Student: At the centre of this site is an isoleucine on a target strand, offering both a greasy side chain and a backbone free to hydrogen-bond. The target is a redoxin family protein from Actinomycetes, and the binder is a nanobody, numbered sequentially along its chain.

Target sequence: MPIARLRATDGSVVDLSDLPMGRTVVFVYPRTARPGRPMPPGWDEVVGARGCTAELCGIRDFSTRLRDSGAAGIYGLSAQDAAYQSEAAARLDLDYPLLADPTRQVGRALGLPTLTVSGTTAYRRLTLVAQDGVIEYVFHPVPAPESHAEEVARWLTARRRGGRSGRGRSRPAPDGPTA

Starting nanobody: QVQLVESGGGLVQAGGSLRLSCAASGRTYPLIVMGWYRQAPGKQRELVAAIRLFGGPAYGDFVKGRFTISRGNAKNTVYLQMNSLSVEDTAVYYCAAQPMRLGKGSSIEEKSFDYWGQGTQVTVSS

Computed backbone of the complex, before any changes:
Amino acid sequence: MPIARLRATDGSVVDLSDLPMGRTVVFVYPRTARPGRPMPPGWDEVVGARGCTAELCGIRDFSTRLRDSGAAGIYGLSAQDAAYQSEAAARLDLDYPLLADPTRQVGRALGLPTLTVSGTTAYRRLTLVAQDGVIEYVFHPVPAPESHAEEVARWLTARRRGGRSGRGRSRPAPDGPTA
Amino acid sequence: QVQLVESGGGLVQAGGSLRLSCAASGRTYPLIVMGWYRQAPGKQRELVAAIRLFGGPAYGDFVKGRFTISRGNAKNTVYLQMNSLSVEDTAVYYCAAQPMRLGKGSSIEEKSFDYWGQGTQVTVSS
Repeated sequence: MPIARLRATDGSVVDLSDLPMGRTVVFVYPRTARPGRPMPPGWDEVVGARGCTAELCGIRDFSTRLRDSGAAGIYGLSAQDAAYQSEAAARLDLDYPLLADPTRQVGRALGLPTLTVSGTTAYRRLTLVAQDGVIEYVFHPVPAPESHAEEVARWLTARRRGGRSGRGRSRPAPDGPTA
Repeated sequence: QVQLVESGGGLVQAGGSLRLSCAASGRTYPLIVMGWYRQAPGKQRELVAAIRLFGGPAYGDFVKGRFTISRGNAKNTVYLQMNSLSVEDTAVYYCAAQPMRLGKGSSIEEKSFDYWGQGTQVTVSS
């Protein structure tokens, strides 16, 4: 079943089932804090809920390295609505789009884990790496949101070297897909 | 690409138990659904159990609480614990799996499974 198209903070509409060829990285995150709006009561006590701003800024800071390591597309994704994500992208000066999934259609299709705090349901933090539409790796859990973009960049580098081992490298890294 | 290898089948007396295992090997992607189907002689293949990567199990109606499917996180492995077996459970049991695709939903319908094992025989004697 195809997922409906998603609004992106760069003004585009994204169809995750019809992305350009290449490797796509989707950073799924729970919920950003917004100045002047409180988080749901109890949010800071839920394991894995905090760190969205640090993660999104880390992705921005490592975006060139992610792309140089083989990410043809980089997206953030959350169940926050488009207005909320546009505020975050502008305030944090992000150079990659955030996708709004307020009805959680992506998570329902893929069975992604959620957390619920005081009646607010958000995605748990994870990262999907897809090659030509087939997810080749899932980062879950993500225990260190602030350094996660570097973790993904290192993974991409190891995969790129391993994937090209028979073509032009004498001793590539032995990184195959995780079983 | 993905090779599924079943093990744990064999002969068991009615009322007994067996534990089936299925391991995915070769060049593997995350498998959003793994499960078991069975086929007795002269019958159509039917769902025994399936389990989603981030979700809980589903069972065929005939299971009636006797079987438990579980999934090994580190090895892309699925297990089927079969208890209180009866002669009617005699069949070839097939492991099946579905890759995770960006922008696509998953399903436990037989046609939605991309990868199938060769099957393992379970024979329940009276």

Tutor: That is the target's Ile135, where the binder's CDR1 and CDR3 loops meet. Structures and outcomes alike are computed here, so each verdict reflects a modelled interface and no laboratory measurement.

Student: The binder's Phe54, in CDR2, rests against target Gly111, Leu112, Pro113 and His140. What does F54G do?

Tutor: Predicted binding is about the same, so the starting design stays. Glycine keeps no steady contact, and the binder shifts: its Pro30 loses packing while its Pro99 and Arg101 reach target Val134. That rearrangement may offset the missing ring.

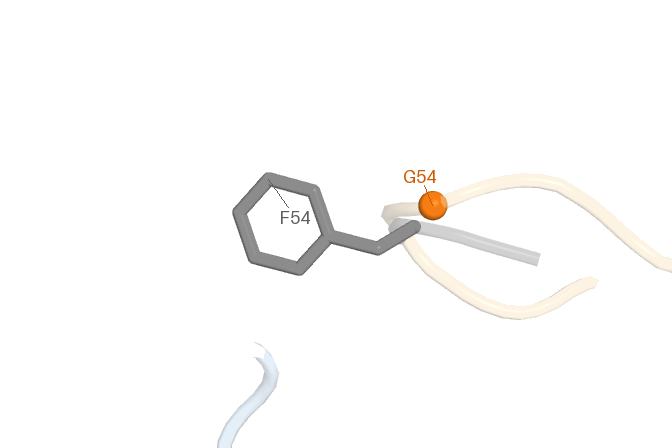
F54G is shown with the old binder laid onto the new pose, old side chain gray and new orange; target residues, blue elsewhere, are too distant to draw. In every panel, a dashed line is a polar contact in that particular model; some don't hold up in repeat predictions, and the text doesn't count them.

Student: In CDR3, Met100 touches target Leu110 and Ile135, and Leu102 sits among target Leu16, Val26, Ala130 and Ile135. How does M100F/L102T fare?

Tutor: It is predicted to bind worse, and the binder cannot be placed reliably. Threonine may be too small and polar for that pocket, or the ring may fit less well than flexible methionine.

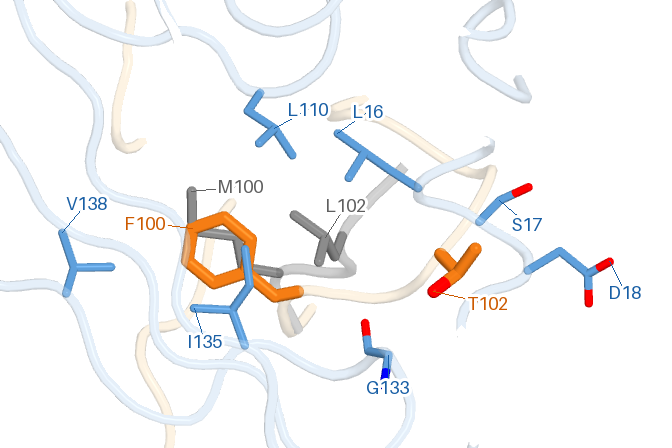
M100F/L102T is laid onto the earlier pose, near target Leu16, Leu110, Ile135 and Val138.

Student: What about Y29V/S106K? The binder's Tyr29, in CDR1, lies against target Val134 and Glu136, and its Ser106, in CDR3, shares a backbone hydrogen bond with target Ala109.

Tutor: Predicted binding is weaker. The pose is uncertain, so contacts cannot tell us whether losing the ring or adding a long, charged side chain matters more.

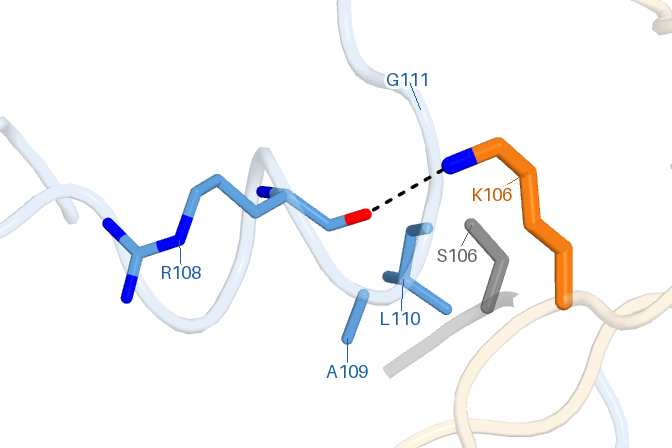
S106K appears beside target Arg108, Ala109, Leu110 and Gly111.

Student: M100F/G103I changes the methionine over target Leu110 and Ile135, plus a CDR3 glycine whose backbone bonds to target Ile3. What happens?

Tutor: The pair is expected to reduce affinity greatly, and no dependable pose emerges. Glycine permits backbone turns that isoleucine resists, so the loop may be strained, though M100F could contribute.

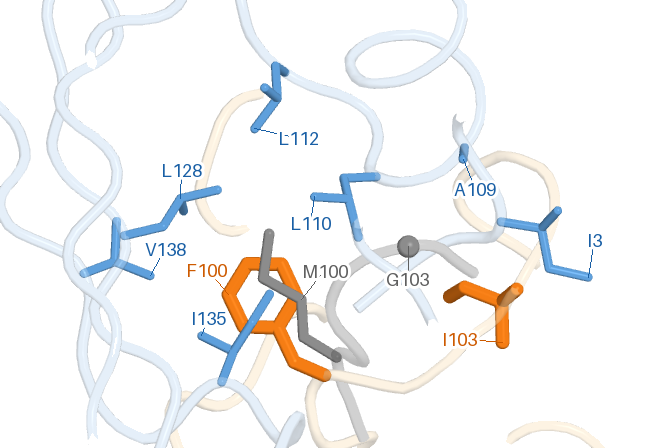
M100F/G103I is shown with target Ile3, Leu110, Ile135 and Val138.

Student: And G103R/S106R, at the binder residues whose backbones bond to target Ile3 and Ala109?

Tutor: This design is predicted to bind worse, with its placement unresolved. Two bulky positive side chains might disturb the shape of CDR3, but their effects cannot be separated.

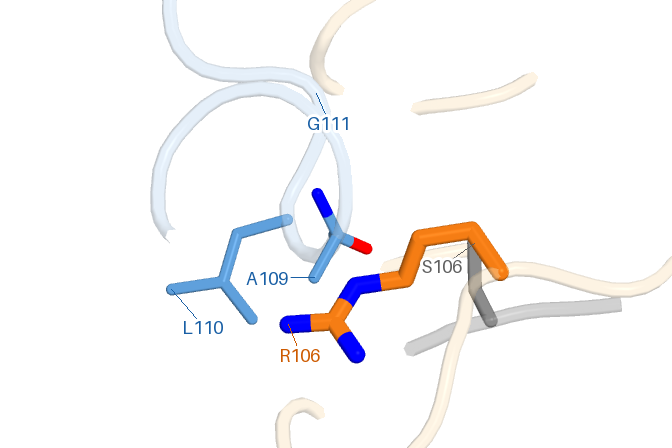
S106R is laid onto the earlier pose, beside target Ala109, Leu110 and Gly111.

Student: Y29V/P99V replaces the tyrosine on target Val134 and Glu136, along with a CDR3 proline that has no steady contact. What is the prediction?

Tutor: Predicted binding is stronger, making this the best design so far. The binder's Val29 still touches target Glu136, and its Val99 now meets target Val134. One valine may cover what the other gives up, although neither earns the credit alone.

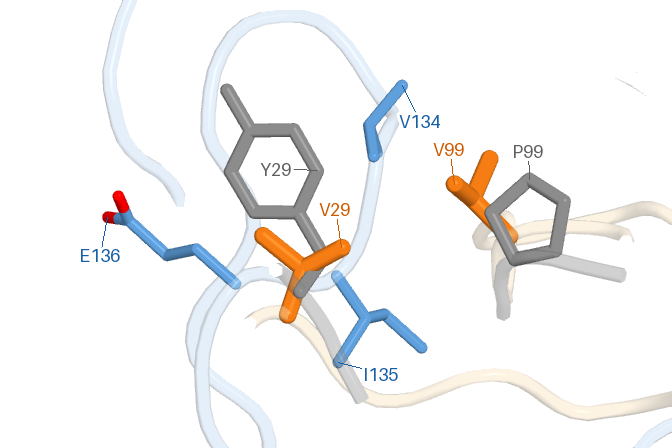
Y29V/P99V is shown along target Val134, Ile135 and Glu136.

Student: With both valines carried forward, the binder's Phe54 touches target Gly111, and its Arg101 only grazes target Leu110 and Gly133 through Ile135. What does F54H/R101L do?

Tutor: It is predicted to be very harmful, and leaves no trustworthy pose to explain why. Since removing the Phe54 ring is tolerated in the starting design, suspicion leans toward R101L, but histidine may carry its own cost.

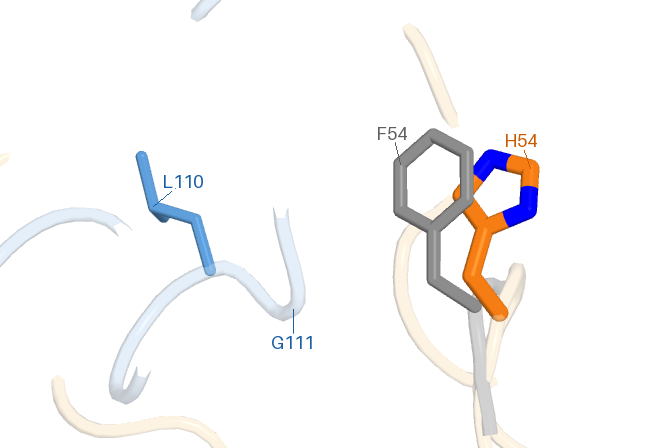
F54H is laid onto the earlier pose, near target Leu110 and Gly111.

Student: The binder's Arg27, in CDR1, sits near the like-charged target Arg159, and its Leu102 occupies the pocket around target Val26 and Ala130. How about R27D/L102K?

Tutor: Predicted binding is far weaker, with no reliable placement. Aspartate should in principle ease the repulsion, so the likelier problem is burying a charged lysine among nonpolar residues.

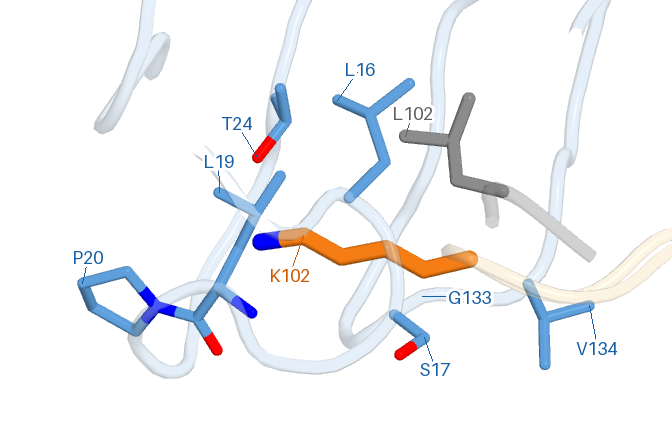
L102K is laid onto the earlier pose, near target Leu16, Leu19, Thr24 and Gly133.

Student: Pro57, in CDR2, makes no lasting contact with the target. What comes of P57T?

Tutor: The change is predicted to be helpful and joins the best design so far. Thr57 makes no lasting contact either, and the binder's Val29 loses its packing with target Glu136, so contacts do not explain the gain. Removing proline may let the backbone relax.

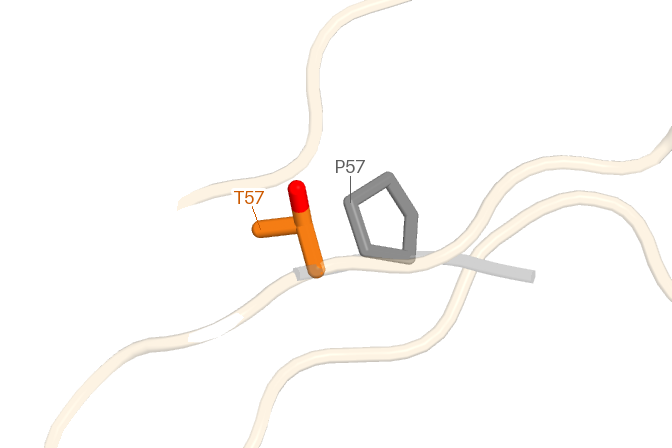
P57T is shown with no target residue close enough to draw.

Student: The binder's Pro30, in CDR1, lies along target Ile135 through Val138, while its Val99 now just brushes target Val134. What does P30A/V99A do?

Tutor: It is expected to enhance affinity, and both alanines are carried forward. The pose shifts, with Ala30 touching target Ile135 and forming a backbone hydrogen bond to it. The binder's Met100 reaches target Val138, while its Ala99 still only brushes Val134. Alanine has the backbone NH that proline lacks, a plausible reason, though V99A may also contribute.

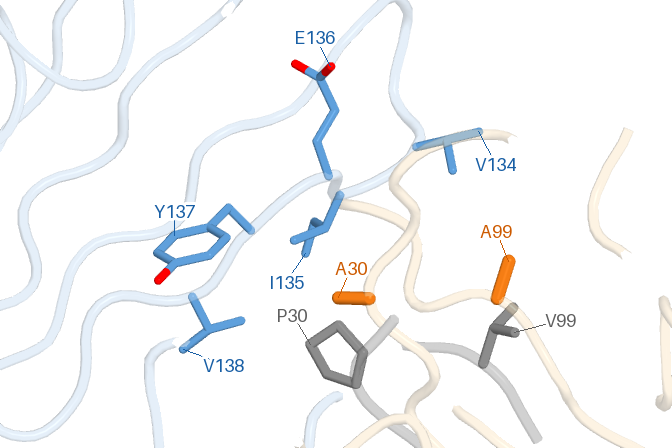
P30A/V99A is shown beside target Val134 through Val138.

Student: Now the binder's Arg101 leans on target Val134, and its Gly103 skims target Met1, Ile3, Leu16 and Ser17. What about R101Y/G103R?

Tutor: That design is predicted to bind much worse. Tyr101 keeps the Val134 contact and Arg103 meets Ser17, but the binder moves. Its Ile32 leaves target Leu110, and its Leu102 loses target Thr24 and Val26. The added bulk may lever CDR3 partly out of the pocket.

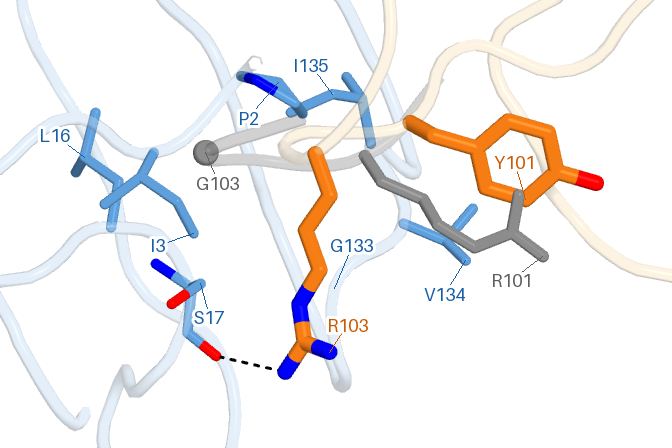
R101Y/G103R appears with target Ile3, Leu16, Ser17 and Val134.

Student: Thr28, in CDR1, hydrogen-bonds to target Arg159, and the binder's Leu102 contacts target Leu16, Thr24, Val26, Ala130 and Ile135. How does T28D/L102F do?

Tutor: Predicted binding is much weaker. The pose is too uncertain to read, and this pair alone cannot show whether the new charge, the new ring or their combination is responsible.

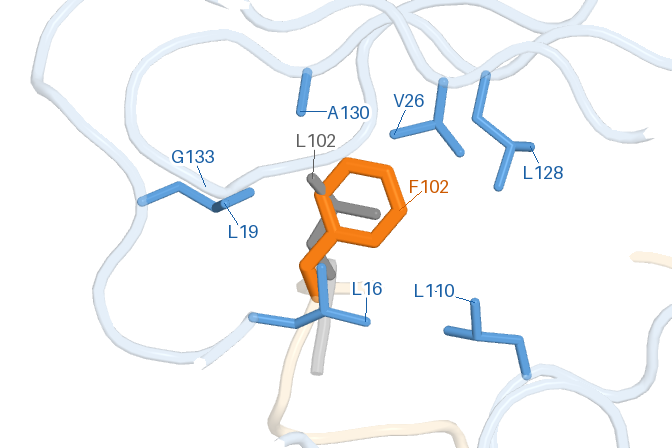
L102F is shown among target Leu16, Val26, Leu110, Leu128 and Ala130.

Student: And F54L/G103V? Here the binder's Phe54 touches target Gly111, Leu112, Pro113 and His140, while its Gly103 makes only glancing contacts.

Tutor: A large loss of affinity is expected, and the binder has no convincing placement. Every replacement of Gly103 accompanies a predicted loss, suggesting that the loop needs glycine's small size or flexibility, although each comes with another change.

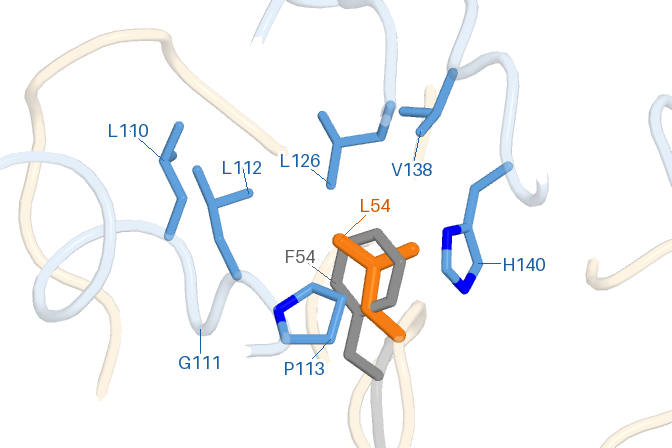
F54L appears with target Gly111, Leu112, Pro113 and His140.

Student: T28D/T57P changes the threonine bonded to target Arg159 and returns proline to binder position 57, which has no steady contact. What follows?

Tutor: Together they are predicted to be very harmful. Asp28 holds no steady contact, despite a charge that might attract Arg159. The pose shifts, parting the binder's Ala30 from target Ile135 and its Ile32 from target Leu110. T57P undoes a predicted gain, and T28D is shared by two much poorer designs, so both may contribute.

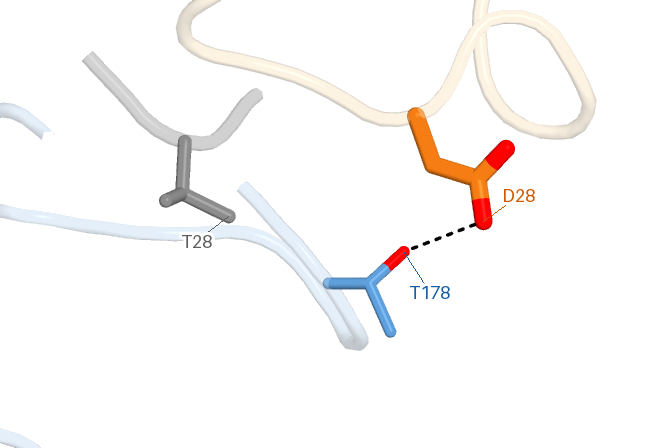
T28D is shown with the old binder laid onto the new pose, near target Thr178.

Student: What about L102F alone? The binder's leucine sits in the pocket around target Val26, with a backbone hydrogen bond to target Gly133.

Tutor: It is predicted to bind better and becomes the best design so far. In a shifted pose, Phe102 gives up the Gly133 bond and the contact with target Thr24. It keeps target Leu16, Val26, Ala130 and Ile135, and also reaches Val106, Leu110 and Leu128. The binder's Val29 meets target Val134 too. The ring probably fills the hydrophobic pocket more completely, which points to T28D as the trouble in T28D/L102F.

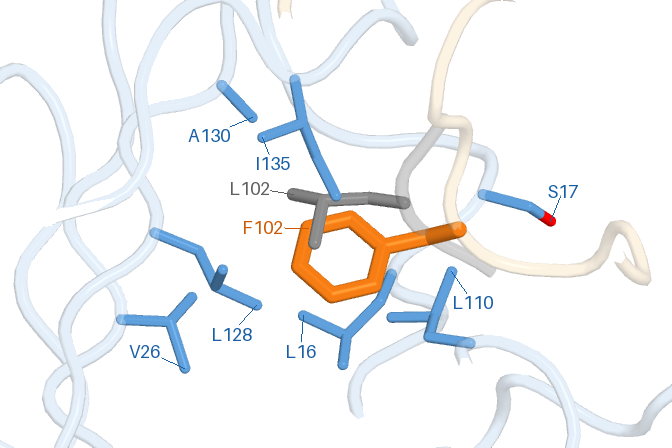
L102F is shown with target Leu16, Val26, Leu110, Leu128, Ala130 and Ile135.

Student: The binder's Val29 touches target Val134, and its Met100 covers target Leu110, Ile135 and Val138. What does V29W/M100Y do?

Tutor: It is expected to reduce affinity. Trp29 adds contact with target Glu136, Tyr100 adds a hydrogen bond to the backbone of target Leu110, and Phe102 bonds to target Gly133. However, the binder's Ala30 loses a backbone bond to Glu136, its Ile32 leaves Leu110, and its Phe102 leaves target Val26. The larger rings seem to gain contacts at their neighbours' expense.

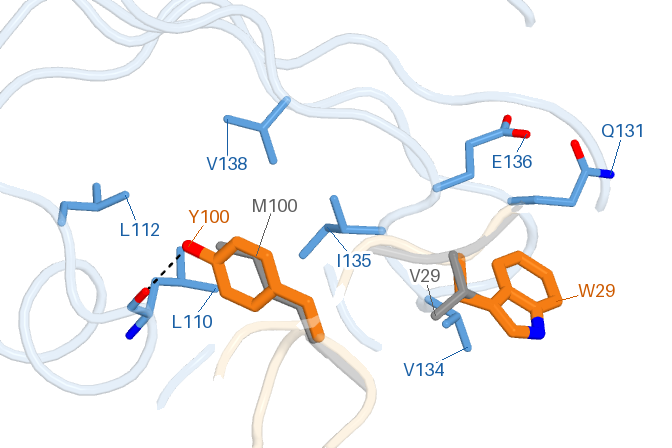
V29W/M100Y appears with target Leu110, Val134, Ile135, Glu136 and Val138.

Student: Which design ranks highest overall?

Tutor: The one carrying Y29V/P30A/P57T/P99A/L102F relative to the start. Its predicted binding is far stronger, and its interface is modelled with confidence.

Final nanobody: QVQLVESGGGLVQAGGSLRLSCAASGRTVALIVMGWYRQAPGKQRELVAAIRLFGGTAYGDFVKGRFTISRGNAKNTVYLQMNSLSVEDTAVYYCAAQAMRFGKGSSIEEKSFDYWGQGTQVTVSS

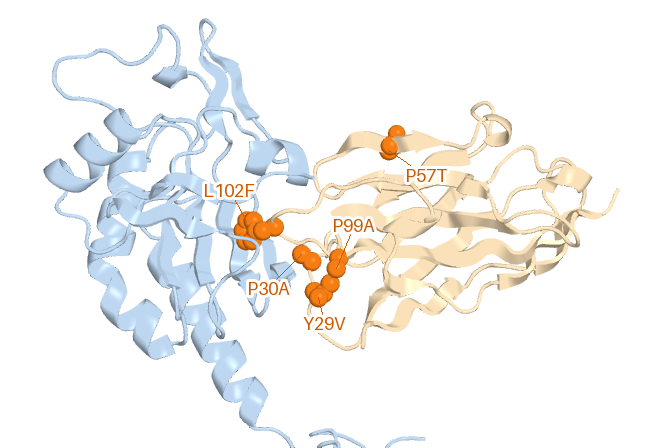
The whole final complex shows the target in pale blue and the binder in pale orange, with side chains that differ from the start as orange spheres.

Student: So what does this target want from a binder?

Tutor: The predictions favor backbone pairing with the target's Ile135 strand, surrounded by hydrophobic packing. The binder's Ala30 and Met100 make those backbone bonds, which suggests a small residue with a free NH at 30 and a flexible nonpolar one at 100. Position 102 does best with phenylalanine filling the pocket around target Val26 and Leu128. Around that core, the binder's Val29 and Arg101 cover target Val134, its Ile32 meets target Leu110, and its Thr28 now rests on target Glu136. Its Phe54 lies by target Pro113 and His140, though that ring appears dispensable in the starting design.

They also favor threonine over proline at binder position 57, and keeping glycine at 103. On the less certain evidence of paired changes, they disfavor polar or charged residues at 102, aromatic rings at 100, aspartate at 28, long positive side chains at 106 and replacing Arg101.